# Fitting a minibinder to the spore protease YyaC

This site on YyaC, a spore protease from Planococcus, poses a mixed chemical problem. A short helix and its neighbouring loops place hydrophobic side chains beside acidic ones, so a binder must cover greasy surface without stranding charges away from water or a polar partner.

The target sequence, possibly one domain of the protein: MKKLTRASLEQLMLQADKEIVFLCVGSDLAIVDSVGPLTGTLLEENNLPYRVYGTLKAPVHALNLETTLKEIHQGLGEHLLIVLDACIGQEEEIGQVFLKTGPLYPGKAIGNPLPPVGDFHLIAVVNCHNRDTYEHYLTDTRLFTIYDMAKRTSELILTAARSIQEKQFKTD

The starting binder, 65 residues long: SEEERDRLRRAAELLVPIVRQPGKDPEDARRVERALRDVRRSGSPEVLREVREVLNEAAKKYLSI

Modelled complex:
Amino acid sequence: MKKLTRASLEQLMLQADKEIVFLCVGSDLAIVDSVGPLTGTLLEENNLPYRVYGTLKAPVHALNLETTLKEIHQGLGEHLLIVLDACIGQEEEIGQVFLKTGPLYPGKAIGNPLPPVGDFHLIAVVNCHNRDTYEHYLTDTRLFTIYDMAKRTSELILTAARSIQEKQFKTD
Amino acid sequence: SEEERDRLRRAAELLVPIVRQPGKDPEDARRVERALRDVRRSGSPEVLREVREVLNEAAKKYLSI
Repeated sequence: MKKLTRASLEQLMLQADKEIVFLCVGSDLAIVDSVGPLTGTLLEENNLPYRVYGTLKAPVHALNLETTLKEIHQGLGEHLLIVLDACIGQEEEIGQVFLKTGPLYPGKAIGNPLPPVGDFHLIAVVNCHNRDTYEHYLTDTRLFTIYDMAKRTSELILTAARSIQEKQFKTD
Repeated sequence: SEEERDRLRRAAELLVPIVRQPGKDPEDARRVERALRDVRRSGSPEVLREVREVLNEAAKKYLSI
């Protein structure tokens, strides 16, 4: 719905008035599921000044999500949790990232819903619904699409973070 | 079709290491491994349909999409 822009992300982050945490959901075992951990790795490598969970080295996925959330909640006071996840969308949306208010609901598609996650989420459209079943996404998702999305998304997040730091520095 | 059979075989091969990870339901690994053996032995429409259902369920469960 609302396409991710630097301005929209900056506005969200500036209004937070609390610690910002990024949680990048996914796994490096399947190309289609790797946009999150690749983005998280790029954010860490470029010294994002906020906490990042979910990288290629330490991915966050269904099996460890609950444990990771407990660590986030126990280690921080009030915080804004922004969750990045992959999704399947429309063909014309492939390669785009959207910003949505509210939590992610992992496991909903398989009838095994997990607790809602995050205050806002970024949705990366990695493939399209014109497939009949999920196994198609294992063989049909290009690594370049994933890398390009991760690169652009990390750059938007880093640019927004720097802009906020510059504003805070100037008002002091 | 031979294209669909090849695609399902490749999807099964990609799923095997995913379903074998520690902490995952061992019954899922058994189902995916059996599906891989089945598609390697037969390209009949009935076999491909059954393989597709198994692989679809595993992919829905374990991919974060």

Every structure and outcome here is computed, and none is confirmed by experiment. Each trial changes binder residues in the template, meaning the best design so far. Both chains have an L63, so watch which is meant.

## Trial 1: I18L+L63F

I18, in helix 1, rests on target L29, and the binder's L63, in its tail, meets target V32 and L138. What this variant does to predicted binding is reduce it sharply. No reliable pose emerges. Both replacements are hydrophobic, so shape may be the problem, at either position.

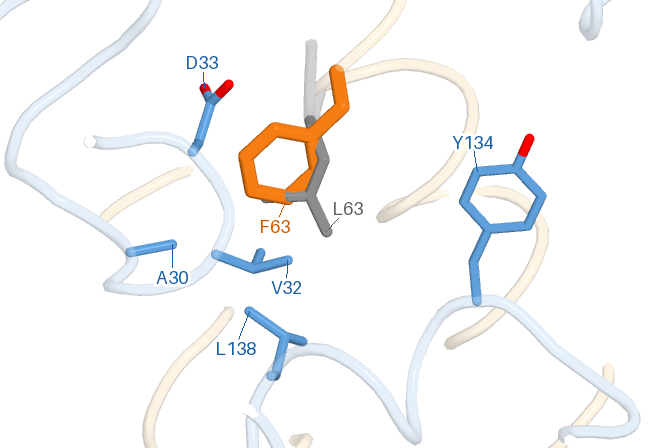
L63F laid onto the template's pose, with the old side chain gray, the new one orange and target residues, including V32, Y134 and L138, blue. Here and below, any dashes link polar atoms that lie close in one sampled model; the description keeps to bonds found in a majority of the models.

## Trial 2: A11M+L55Y

A11 in helix 1 and L55 in helix 3 both lie against target E135. With A11M+L55Y in place, the target is predicted to be engaged far worse than by the template. The binder's placement becomes uncertain. Both side chains grow, so crowding is plausible.

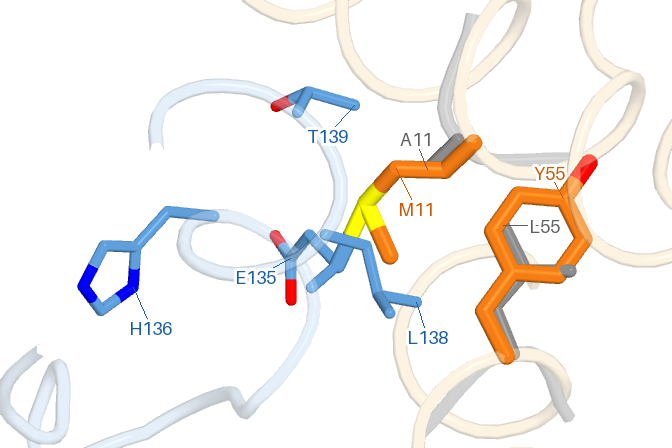
A11M+L55Y beside target E135, H136, L138 and T139.

## Trial 3: K24Q+Y62K

Loop residue K24 contacts target L63, while Y62 in helix 3 grazes target D33. The forecast for this pair is a large impairment. There is no dependable pose to inspect, but putting lysine near an aspartate evidently guarantees no benefit.

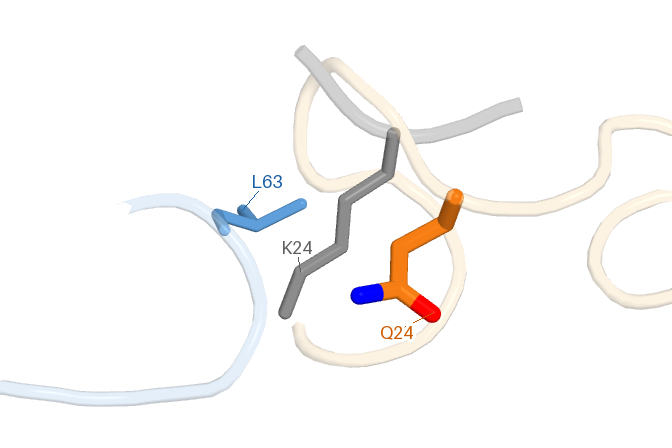
K24Q beside target L63.

## Trial 4: R7T

R7, in helix 1, forms a salt bridge with target E135 and lies against target H136, to which it hydrogen-bonds. Here the prediction is that the variant binds far worse. It has no trustworthy pose. Threonine probably lacks the reach and charge to replace arginine.

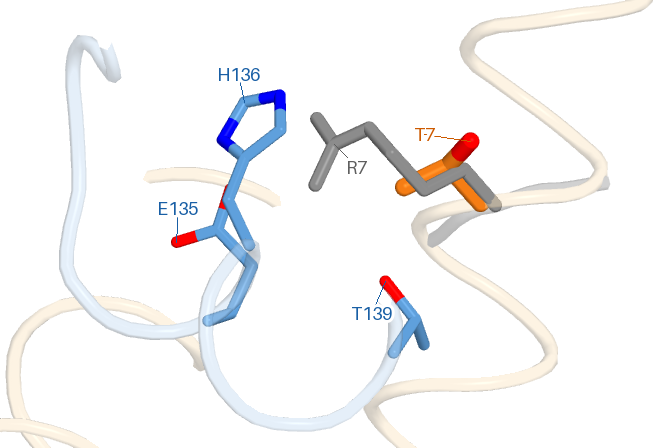
R7T laid onto the template's pose, near target E135, H136 and T139.

## Trial 5: R7N

The same arginine, partner to target E135 and H136, becomes asparagine. All told, this variant is expected to bind far more weakly. Again the pose is unresolved, suggesting that hydrogen-bonding ability on a short, neutral side chain is not enough.

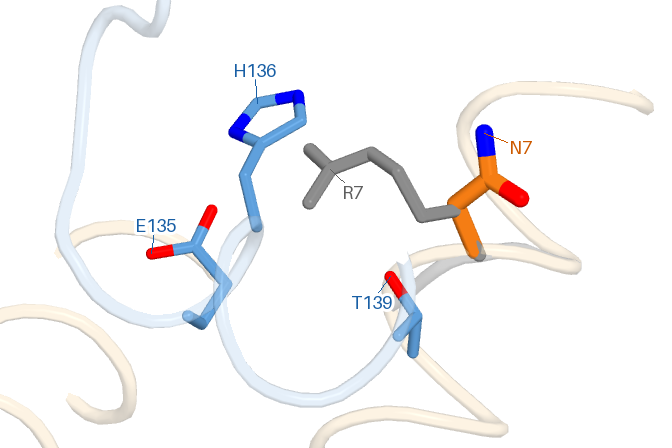
R7N overlaid on the template's pose, with target E135, H136 and T139.

## Trial 6: K24F+I65Y

K24 touches target L63, and the terminal I65 nestles among target V32, A86, I88, Y134 and Y137. What these changes do to modelled binding is reduce it.

F24 still meets target L63, but the pose shifts and Y65 lies against target A62 and P106. Binder Y62 gains hydrogen bonds to target S27 and D33, while binder S64 loses its backbone bond to that aspartate. Tyrosine may not fit the isoleucine's pocket, though K24F could contribute.

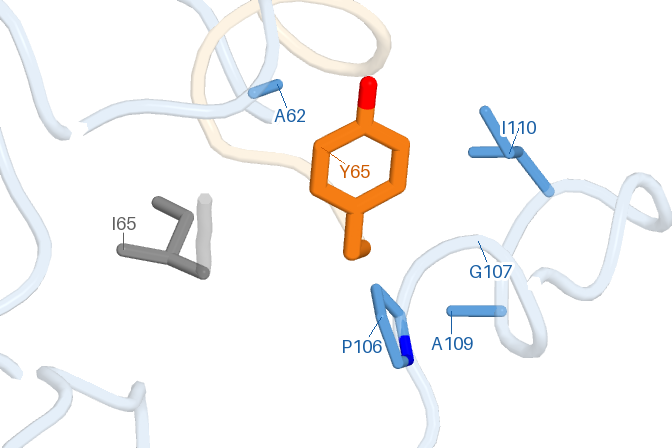
I65Y near target A62 and P106, with the old binder laid onto the new pose.

## Trial 7: A59G

A59, in helix 3, sits against target Y134. With A59G in place, predicted engagement improves, and the variant becomes the template.

G59 only brushes that ring, but binder L63 now reaches it, and binder S64 gains a hydrogen bond to target D85. Glycine usually costs helix stability, yet losing a methyl group here may let the tail settle closer.

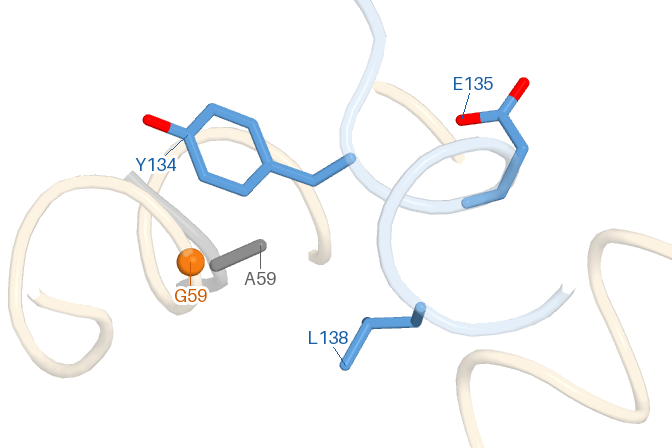
A59G beside target Y134, E135 and L138.

## Trial 8: Y62N

Y62 makes only glancing contact with target D33. The computed verdict on Y62N is a severe impairment. No credible pose remains. So faint a contact does not explain the loss; perhaps the ring supports the binder's own shape near its tail.

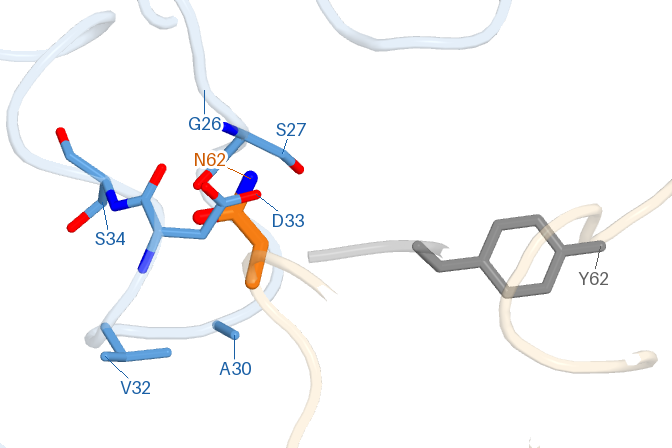
Y62N laid onto the template's pose, near target S27, A30 and D33.

## Trial 9: L15M+K24Y

L15 in helix 1 leans on target L138, and K24 on target L63. This time the variant is predicted to bind better, and both changes enter the template.

M15 and Y24 only skim those partners, and binder S64 loses its bond to target D85. The contacts do not account for the gain, and neither change can be credited alone.

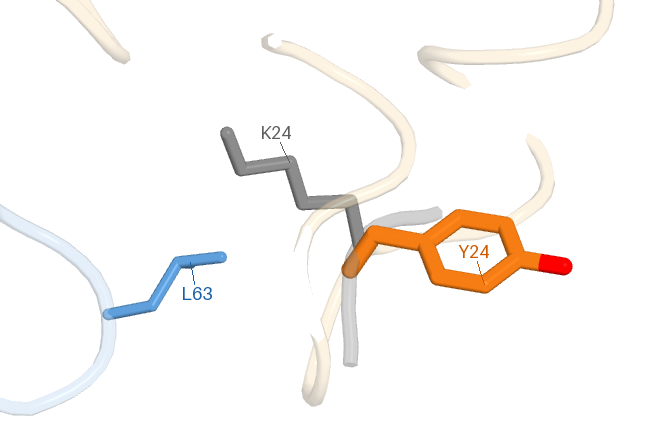
K24Y beside target L63.

## Trial 10: P17A

P17, in helix 1, just reaches target L29. What P17A does to predicted binding is essentially nothing, so the template keeps proline. A17 has no consistent target contact, as befits a peripheral position.

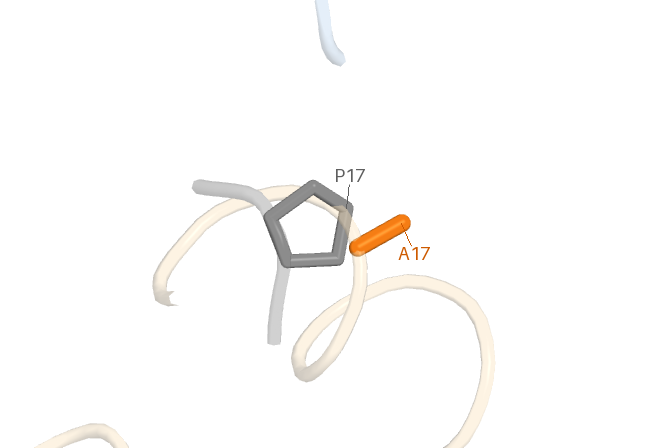
P17A, with no target residue close enough to draw.

## Trial 11: Y24A

Y24 lightly touches target L63 from its loop. With Y24A in place, the modelled binder engages the target better, and alanine is carried forward.

A24 also makes little contact, but binder Q21 now rests against target L63. A small side chain may give the loop room to approach.

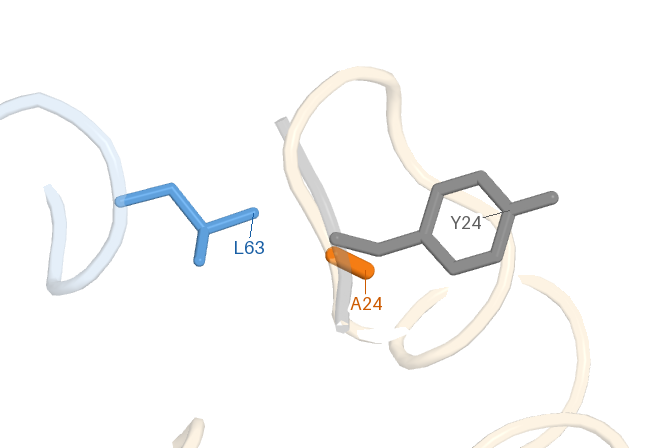
Y24A beside target L63.

## Trial 12: R52Y

In this template, R52 of helix 3 lies along target E135 and forms a salt bridge with it. The outlook for R52Y is a predicted impairment.

Y52 touches target T133 and E135 but cannot pair charges. Binder R7 also loses a hydrogen bond to target T139, and binder K61 leaves target I110. Aromatic contact seems a poor exchange for the salt bridge.

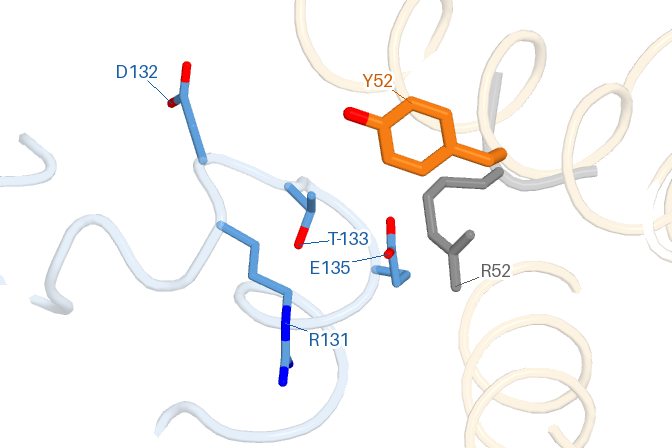
R52Y beside target R131, D132, T133 and E135.

## Trial 13: R10Y+N56W

R10 in helix 1 contacts target T139. N56 in helix 3 touches target Y134 and hydrogen-bonds to its backbone. All told, the variant is predicted to bind more weakly.

Both rings keep those neighbours, but the backbone bond disappears, as do contacts made by binder R7, A11 and K61. Losing the amide is a plausible cause, although this trial does not isolate it.

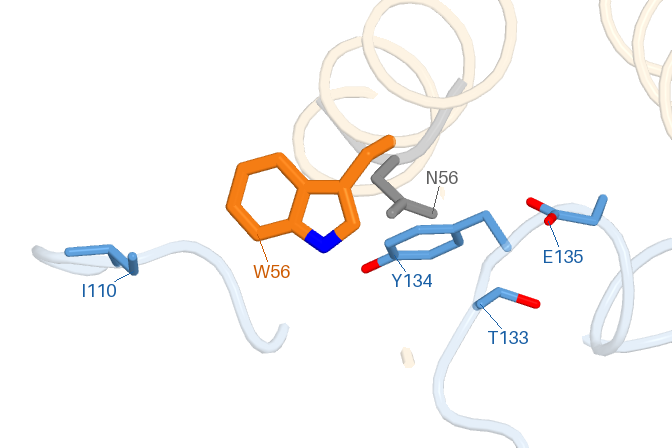
N56W beside target I110, T133, Y134 and E135.

## Trial 14: P22I

Loop residue P22 grazes target L63. The upshot for P22I is worse predicted binding.

I22 reaches target L29 and H61, but binder Q21 and Y62 both lose contact with target L63. Proline's rigidity may hold the loop in a shape worth more than the added contacts.

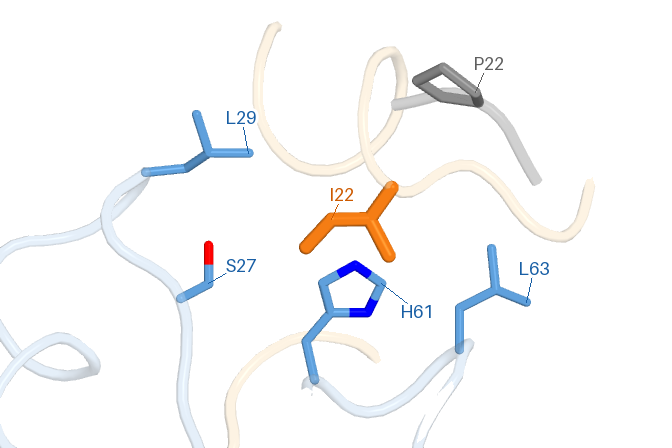
P22I near target L29, H61 and L63, with the old binder laid onto the new pose.

## Trial 15: G59T+K60I

In helix 3, G59 skims target Y134 and K60 lies against it. What this pair does to computed binding is reduce it greatly.

Both new residues touch that tyrosine, while binder L63 trades target Y134 and L138 for target A30. Bulk at 59 may displace the tail, consistent with trial 7, but K60I may share the blame.

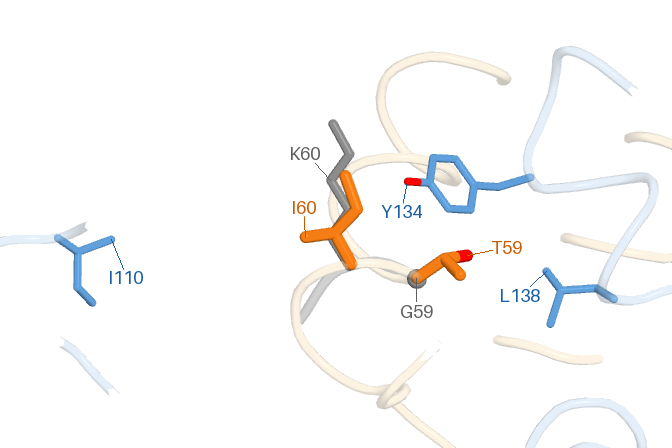
G59T+K60I beside target I110, Y134 and L138.

## Trial 16: I65L

I65 occupies the pocket lined by target V32, I88, Y134 and Y137. With I65L in place, predicted engagement is about the same, and the template keeps isoleucine.

Leucine meets the same residues, though binder K61 slips off target I110. The pocket appears to accept either aliphatic shape.

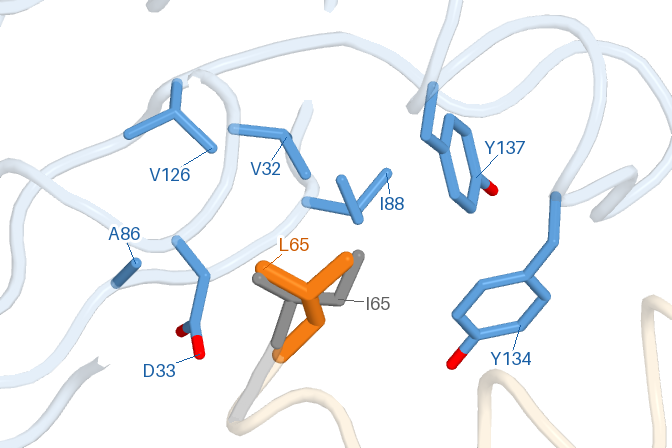
I65L among target V32, I88, Y134 and Y137.

## Trial 17: R7Y

R7 now lies across target E135, H136 and T139, hydrogen-bonds to H136 and T139, and forms a salt bridge with target D140. The forecast for R7Y is a large impairment. No reliable pose is found. Tyrosine is big but neutral, so size alone apparently cannot replace arginine's charge and hydrogen bonding.

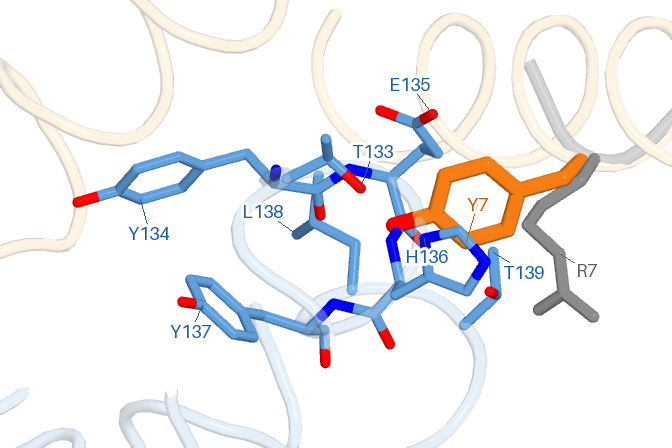
R7Y laid onto the template's pose, near target E135, H136 and T139.

## Trial 18: L55Y+Y62F

L55 now brushes target Y134, and Y62 rests on target L63. All told, this variant is expected to bind far more weakly.

The new residues keep those contacts. Binder A11 loses target L138 and binder L14 gains target T139, which hardly explains so large a drop. Either added bulk at 55 or the missing hydroxyl at 62 could matter.

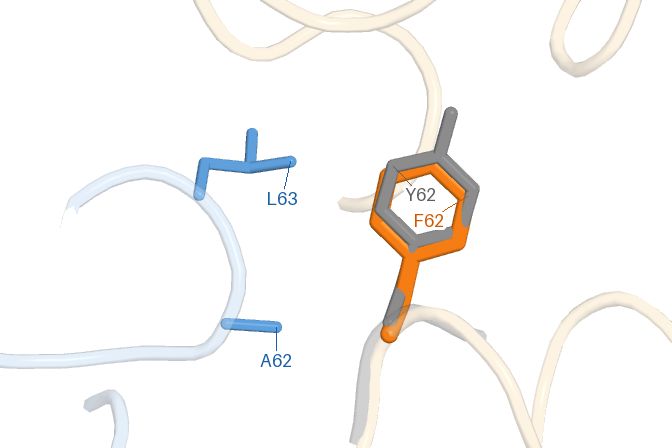
Y62F beside target A62 and L63.

## The best design and what this target wants

The best design carries L15M+K24A+A59G relative to the start and is predicted to bind far better, with a confidently modelled interface.

Its sequence: SEEERDRLRRAAELMVPIVRQPGADPEDARRVERALRDVRRSGSPEVLREVREVLNEAGKKYLSI

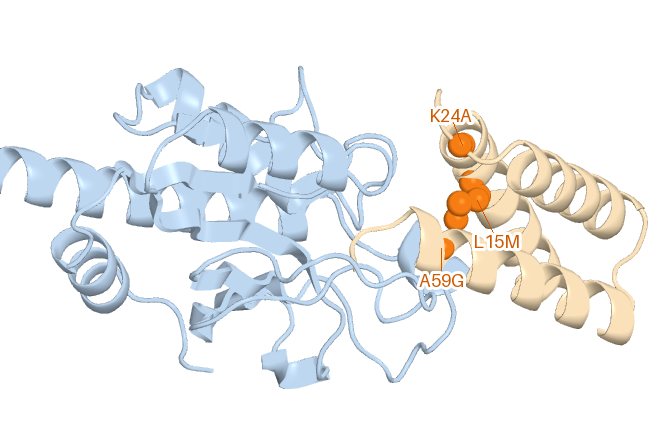
The final complex, with the target pale blue, the binder pale orange and the side chains that differ from the start as orange spheres.

The predictions favor arginines facing the target's acidic helix: binder R7 for target H136, T139 and D140, and binder R52 for target E135. Smaller polar residues supply further hydrogen bonds, binder N56 to the backbone of target Y134 and binder S64, through its own backbone, to target D33.

For the hydrophobic surface, they favor isoleucine or leucine at binder position 65, with binder L63 against target Y134 and L138. Binder A11 and L14 also cover target L138, and binder I18 covers target L29. In support, the binder does best with glycine at 59, alanine at 24, proline at 22 and tyrosine at 62.

They disfavor neutral replacements for R7 or R52 and loss of the ring at 62. Larger residues at 11, 55, 56, 59, 63 and 65 also look risky, though that evidence comes mostly from paired changes.